Researcher: The target is a DNA primase/polymerase bifunctional N-terminal domain-containing protein from Streptomyces.

Target sequence: MSTEEVRTHVADWLACTLPSPEEAQSEWDTGAPAMLRVGGLFDAVCIPSDVVRAAARSNGWAVIDGFLGEVLDGPVIHDPHRWFYALVPPRTTEAWRSPFARCLGGGAWLGVPRTDRTTLETSDPYWSVPLKSAGDLCSPHAVSELIDLGHRRLVEGAR

Starting minibinder: NLKLRQLRRIIGSVRDPEAKRRLEALAEELKNAGSPEEELAAIRKAEAVFDEFDLVGYPGPKEPR

Folding the sequences together gives this model.
């Protein structure tokens, strides 16, 4: 399957979070993120960017994107200078216990970039780690471990 | 940036009456914005309500607690 075919399949899957998937495509066609419903097909862990930078021991976004791909092996959206959103299975929020990051679940919304937005071009969100295929999400355990590492390193660096 | 159509979609899902009332007022402010500056001001206010009520993972100036 080509890169474009994967991106189209993933985009179709993401759009199914909405009752009318055409609305997501319309929003992506304007060049903006689509506002998607969380809790049905995925939850999202909202990780402060300083936690991610500390975990990676880097301020270079390209280095950080590579690090996240290796550690999480799942889709991550980057909102530059603010948050990383790791996409995790639905209902992850029910068992989520970390005090250092929030897990967005049912009742929430997420601005999701067009699937071809895989590099930092502007201040807009992009895919730090793209989905490899529909439904191929981050392990909540791996995300929690990343957050714990980043928090520990922030405390170390603050000395 | 947040669009009026997206804001109205979010409002439709909001259950908290105070959050809903405040966002509806901001949707009118956004609709009636006469400049990019007014538009951005309405967007920033809406983002603050999202943060206060944990409604949206959206780009904007916010730190988790």
């Amino acid at each position: 399957m080509s890169t474009e075919e994967v991106r189209t399949h993933v985009a179709d899957w993401l759009a199914c979070t909405l009752p009318s998937p055409e609305e997501a495509q319309s929003e992506w066609d304007t060049g903006a993120p689509a506002m998607l419903r969380v809790g049905g097909l995925f939850d999202a862990v909202c990780i402060p960017s300083d936690v991610v930078r500390a975990a990676a021991r880097s301020n270079g976004w390209a280095v950080i994107d590579g690090f996240l791909g290796e550690v999480l092996d799942g889709p991550v959206i980057h909102d530059p200078h603010r948050w990383f959103y790791a996409l995790v299975p639905p209902r992850t929020t029910e068992a989520w216990r970390s005090p250092f990051a929030r897990c967005l679940g049912g009742g929430a919304w997420l601005g999701v970039p067009r699937t071809d937005r895989t590099t930092l071009e502007t201040s807009d969100p992009y895919w730090s780690v793209p989905l490899k295929s529909a439904g191929d999400l981050c392990s909540p355990h791996a995300v929690s471990e990343l957050i714990d590492l980043g928090h520990r390193r922030l405390v170390e660096g603050a000395r | 940036n947040l669009k009026l159509r997206q804001l109205r979609r979010i409002i439709g899902s909001v259950r908290d009456p105070e959050a809903k009332r405040r966002l509806e007022a901001l949707a009118e402010e956004l609709k009636n914005a006469g400049s990019p500056e007014e538009e951005l001001a309405a967007i920033r206010k809406a983002e603050a309500v999202f943060d206060e009520f944990d409604l949206v993972g959206y780009p904007g100036p916010k730190e988790p607690r």

Modeller: None of these binders has been made or tested; all structures and binding effects are predictions.

Researcher: What do the binder mutations Q6K and R9K do?

Modeller: They are predicted to diminish binding. In the binder's first helix, Gln6 hydrogen-bonds to target Glu27, while Arg9 forms salt bridges with target Glu23 and Glu27. The variant has no reliable pose. Lysine offers positive charge, but probably cannot reproduce the hydrogen bonds of an amide or a guanidinium group.

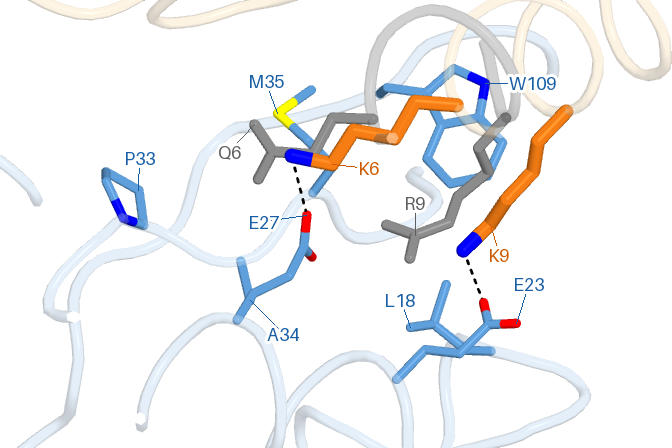
Q6K and R9K near target Glu23, Glu27 and Met35, with old side chains gray, new ones orange and target residues blue. Only one of the repeated predictions is pictured each time, with dashes for its possible hydrogen bonds; the discussion ignores those that don't recur across predictions.

Researcher: And Q6K with K62A?

Modeller: This pair is also predicted to diminish binding, so the start remains the incumbent. Besides losing Gln6, the binder gives up loop residue Lys62, which rests against target Arg82 and Trp83. Its placement becomes uncertain, and the two effects cannot be separated.

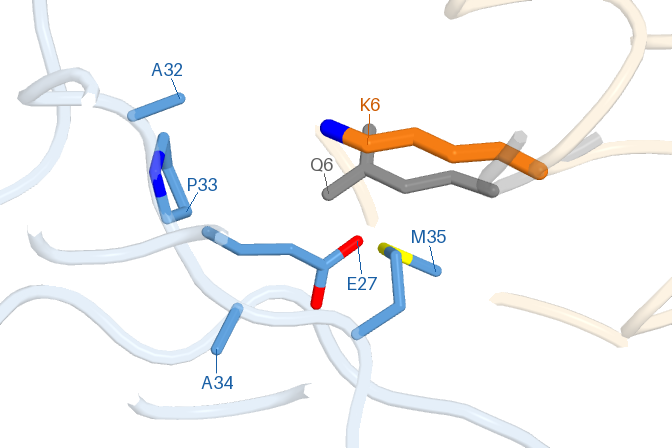
Q6K beside target Glu27, Pro33 and Met35.

Researcher: What about F50L with K62W?

Modeller: That design is predicted to boost binding and becomes the incumbent. Position 50, in the third helix, has no steady target contact either way. Trp62 only grazes target Met35, but removing lysine may relieve repulsion from target Arg102. The binder shifts, bringing its Leu2, Tyr58 and Arg65 against target Glu27, Asp79 and Asp124, respectively. Neither mutation can take sole credit.

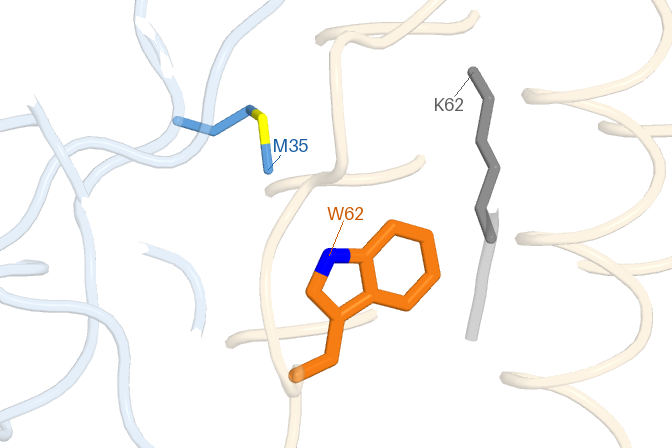
K62W near target Met35, with the old binder overlaid on the new pose.

Researcher: How do R9V and Y58D fare?

Modeller: They are predicted to diminish binding sharply. Valine cannot make Arg9's salt bridges, and aspartate puts a negative charge where the binder's loop meets target Asp79. Either could explain why no dependable pose emerges.

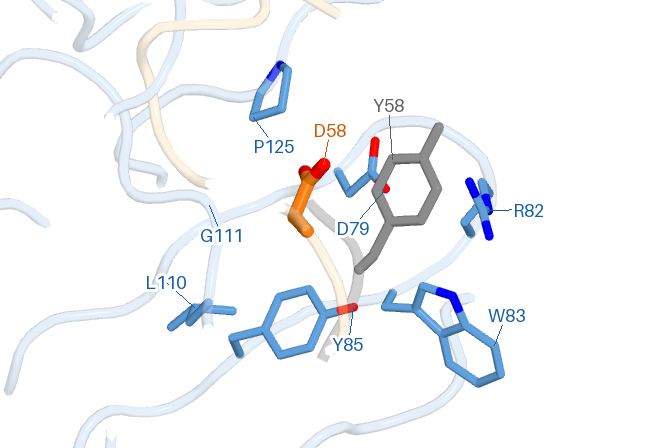
Y58D overlaid on the earlier pose, near target Asp79, Arg82 and Tyr85.

Researcher: And Q6N with V56M?

Modeller: Predicted binding is greatly diminished, and the pose is unresolved. Asparagine keeps Gln6's amide but may be too short to reach target Glu27. In the loop, the longer methionine may fit poorly where Val56 lies against target Trp109.

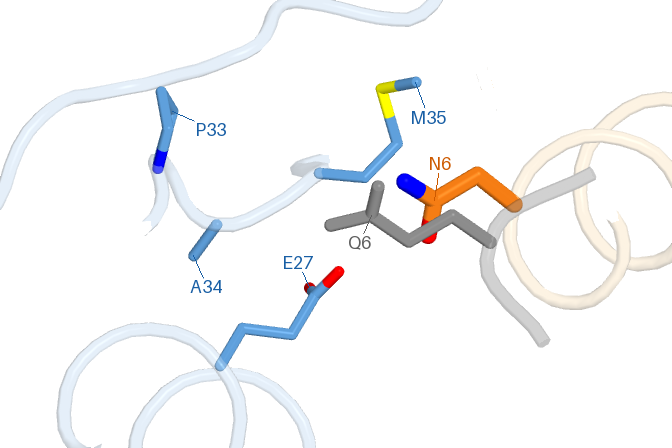
Q6N beside target Glu27 and Met35.

Researcher: What does D54W do alone?

Modeller: It leaves predicted binding about the same, so Asp54 stays. This loop position trades a salt bridge with target Arg102 for packing against it. That may offset the contacts lost elsewhere, including binder Ser13's hydrogen bond to target Arg37.

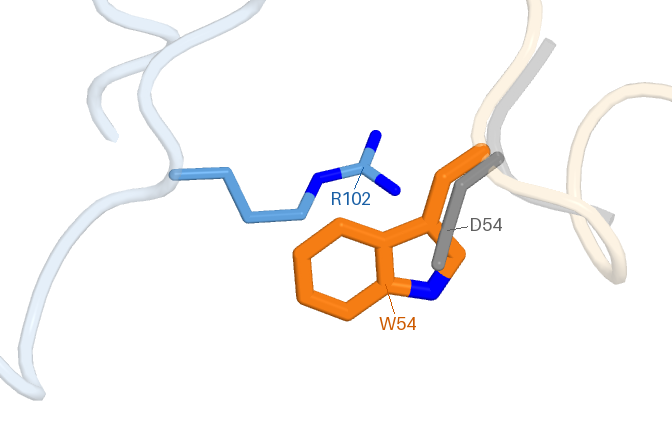
D54W beside target Arg102.

Researcher: And Q6D?

Modeller: That single mutation is predicted to diminish binding severely. Gln6 hydrogen-bonds to target Glu27 and leans on target Met35, whereas the variant cannot be placed reliably. Aspartate is shorter, lacks the amide donor and probably repels the glutamate.

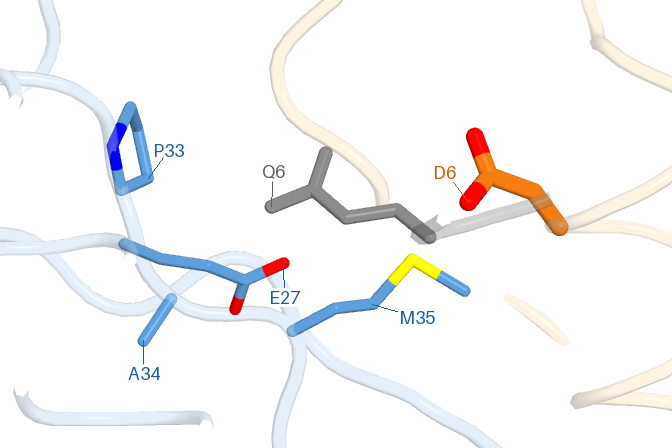
Q6D near target Glu27, Pro33 and Met35.

Researcher: What happens with L2Q and R9A?

Modeller: Binding is predicted to diminish steeply, with no convincing pose. In the first helix, Leu2 lies against target Glu27 and Thr30, and glutamine makes that spot polar. Alanine removes Arg9's salt bridges, its hydrogen bond to the backbone of target Met35 and its packing on target Trp109. That looks the costlier change, though it is not isolated.

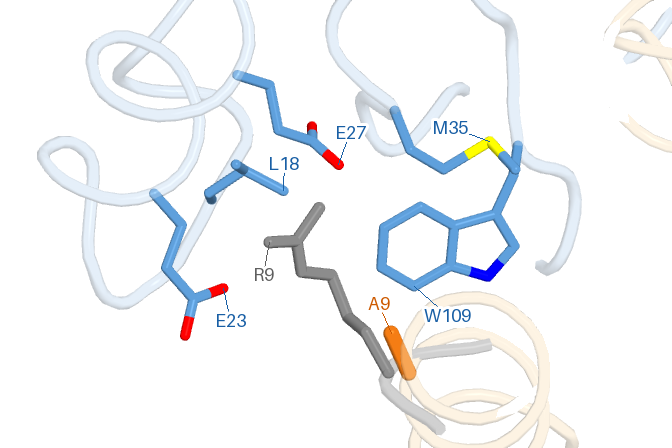
R9A among target Glu23, Glu27, Met35 and Trp109.

Researcher: And L2K with R65M?

Modeller: These too are predicted to diminish binding greatly. Lysine replaces Leu2's branched hydrocarbon, and methionine at the binder's C terminus cannot keep the salt bridge to target Asp124. Without a trustworthy pose, the cause stays open.

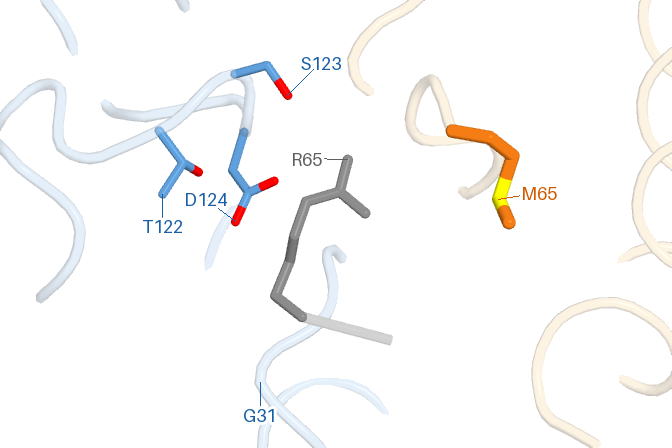
R65M overlaid on the earlier pose, near target Ser123 and Asp124.

Researcher: How about Y58S?

Modeller: Predicted binding is essentially unchanged, and the incumbent stays. Tyr58 packs against target Asp79 and Arg82, while serine merely brushes target Asp79 and Tyr85. The ring seems dispensable in this pose.

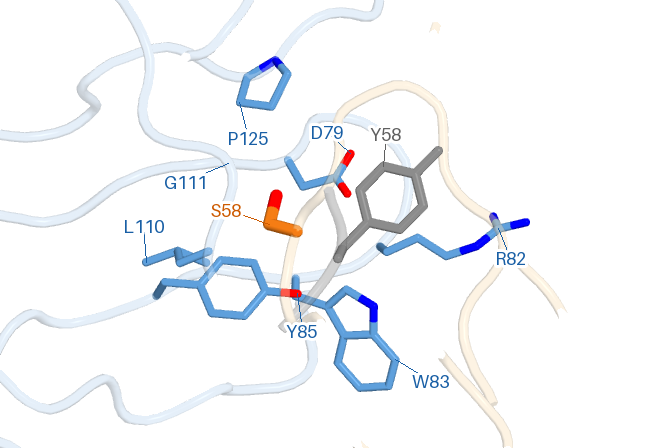
Y58S near target Asp79, Arg82 and Tyr85.

Researcher: What do Q6I and L40R give?

Modeller: Much diminished predicted binding, and no settled pose. Isoleucine's side chain cannot hydrogen-bond to target Glu27. Leu40, in the binder's third helix, has no steady target contact, so any effect of arginine there may come through the fold.

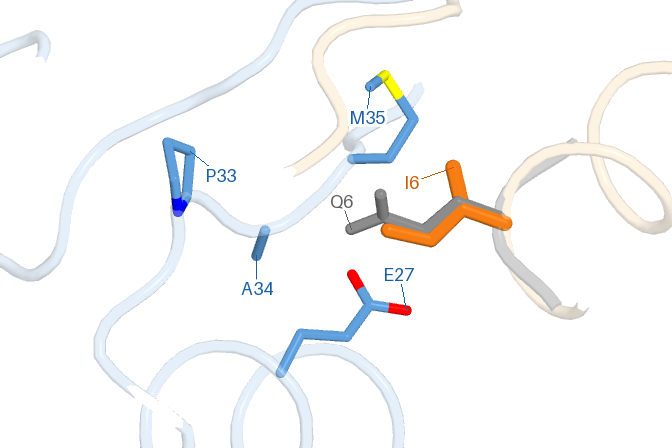
Q6I overlaid on the earlier pose, beside target Glu27 and Met35.

Researcher: And P59Y?

Modeller: It is predicted to boost binding greatly and joins the incumbent. In the loop, Pro59 hardly reaches target Gly111, whereas tyrosine packs against target Met35. Binder Glu47 also gains a salt bridge to target Arg82, and binder Tyr58 meets target Pro125. Replacing proline frees the backbone, which may let the whole loop settle more closely.

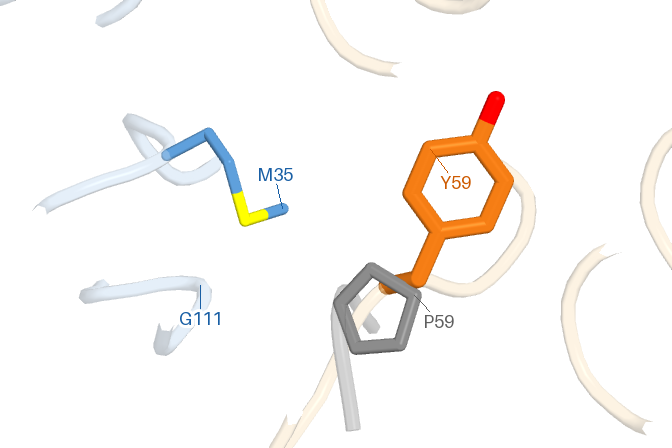
P59Y near target Met35 and Gly111.

Researcher: What does V56A do?

Modeller: It is predicted to diminish binding heavily. Val56 rests on target Trp109, and with alanine the binder finds no reliable position. Valine's branched side chain may both cover the indole and hold the loop extended, helping binder Leu55 and Gly57 pair with that tryptophan's backbone.

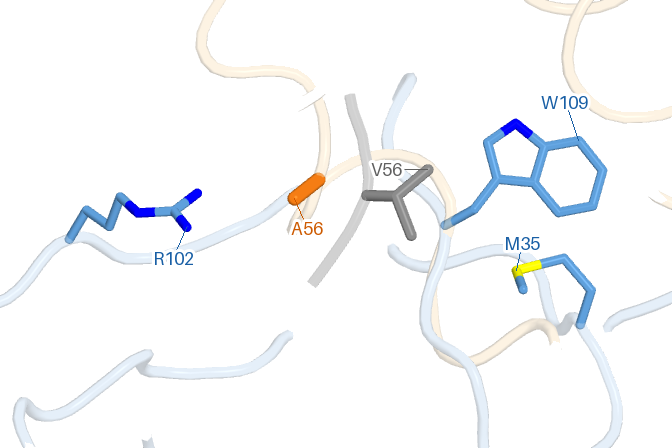
V56A overlaid on the earlier pose, near target Met35 and Trp109.

Researcher: And E47Y with R65Y?

Modeller: Predicted binding holds about level, and neither is kept. Glu47, in the third helix, and Arg65 give up salt bridges to target Arg82 and Asp124, and the tyrosines make little contact. Those bridges may contribute little here, perhaps because water competes for them.

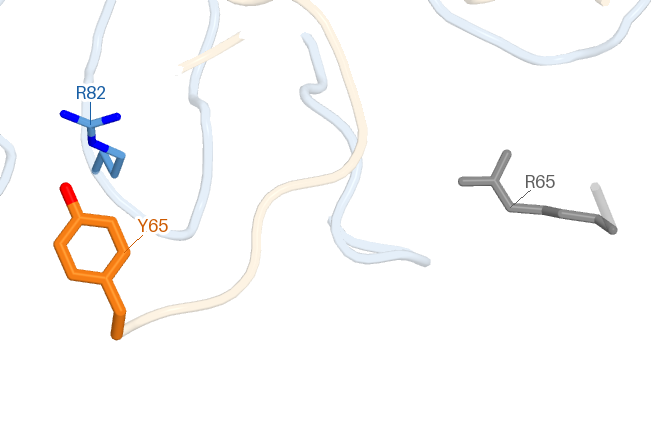
R65Y with target Arg82, the old binder overlaid on the new pose.

Researcher: How does G57Y fare?

Modeller: It is predicted to diminish binding. Gly57 makes backbone hydrogen bonds to target Tyr85 and Trp109. Tyrosine keeps the latter and adds packing on target Cys46, Tyr85, Arg102 and Leu104, though binder Glu47 loses its salt bridge. The contacts alone do not explain the decline; fitting a ring here may strain the loop.

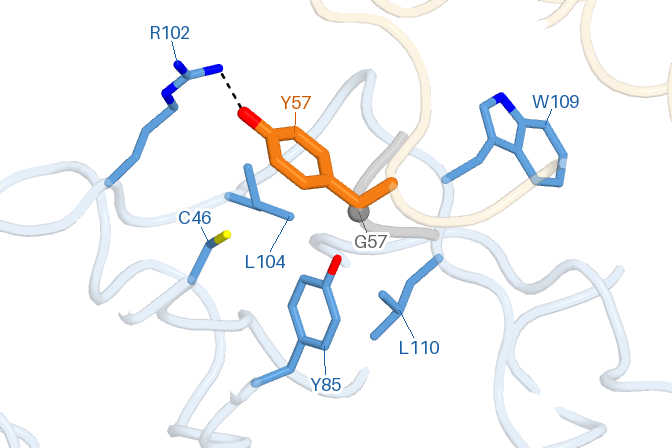
G57Y among target Cys46, Tyr85, Arg102 and Leu104.

Researcher: And G57F with Y59I?

Modeller: Together they are predicted to diminish binding sharply. Phe57 lies against target Arg102 and Leu104, and Ile59 still reaches target Met35. However, the binder shifts, and its Leu55 loses backbone pairing with target Trp109. Bulk at 57 is again a plausible cause, though Y59I may contribute.

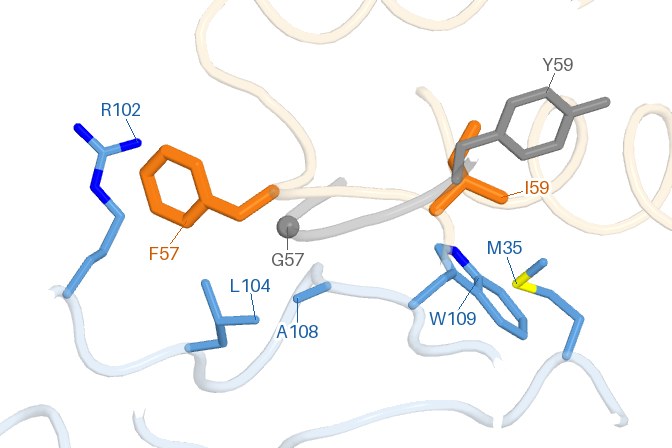
G57F and Y59I near target Met35, Arg102 and Leu104, with the old binder overlaid on the new pose.

Researcher: What about D51N with Y58F?

Modeller: This design is predicted to boost binding and takes over as incumbent. In the third helix, Asp51 has no steady target partner, while Asn51 hydrogen-bonds to target Arg102. Phe58 keeps tyrosine's packing on target Asp79, Tyr85, Gly111 and Pro125 and adds Pro33, perhaps fitting better without the hydroxyl. Either mutation could be responsible.

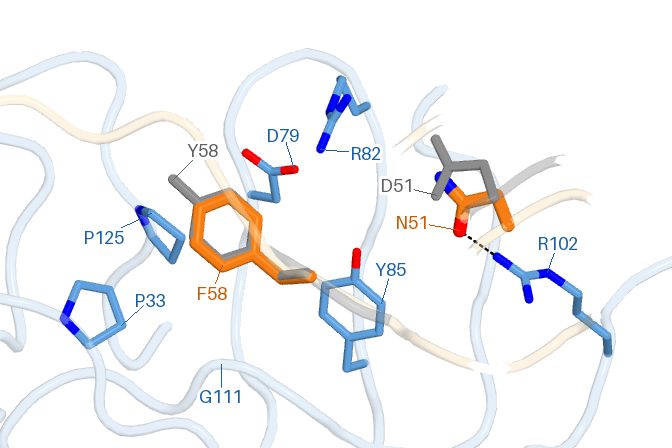
D51N and Y58F near target Pro33, Tyr85, Arg102 and Pro125.

Researcher: And F58Y with E63P?

Modeller: Little change in binding is predicted, so the incumbent stands. Tyr58 loses touch with target Pro33, and Pro63 lacks Glu63's backbone hydrogen bond to target Asp124. Binder Asn51 also loses its bond. New packing by binder Trp62 and Pro64 may compensate.

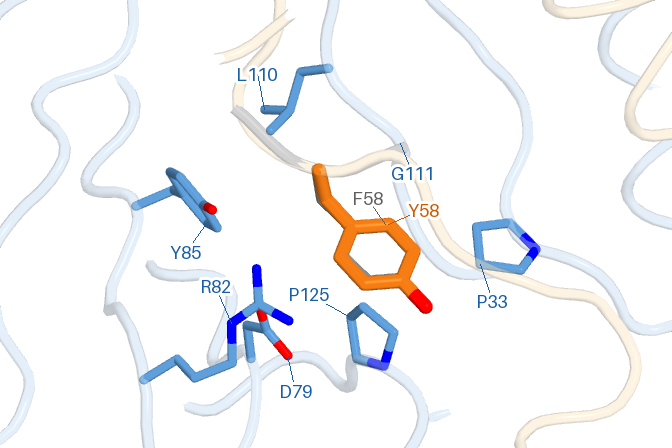
F58Y among target Pro33, Asp79, Tyr85 and Pro125.

Researcher: Which design ranks highest overall?

Modeller: The one carrying F50L, D51N, Y58F, P59Y and K62W, which together are predicted to boost binding far beyond the start, with a confidently modelled interface.

Its sequence: NLKLRQLRRIIGSVRDPEAKRRLEALAEELKNAGSPEEELAAIRKAEAVLNEFDLVGFYGPWEPR

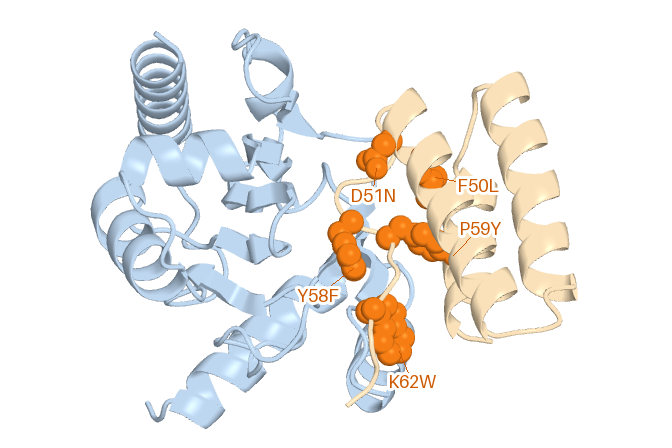
The final complex, with the target pale blue, the binder pale orange and side chains that differ from the start as orange spheres.

Researcher: So what does this target want from a binder?

Modeller: The predictions favor two anchors. One is a helix presenting glutamine at 6 to target Glu27 and arginine at 9 to target Glu23 and Glu27. Every design replacing either fares worse, although only Q6D is isolated. The other is a loop pairing its backbone with target Trp109 and Gly111, with valine at 56, glycine at 57 and tyrosine rather than proline at 59.

Positions 47, 54 and 63 appear more tolerant, and 58 accepts either phenylalanine or tyrosine. The predictions argue against negative charge at 6, trimming 56 and adding a ring at 57, even when that ring makes extra contacts.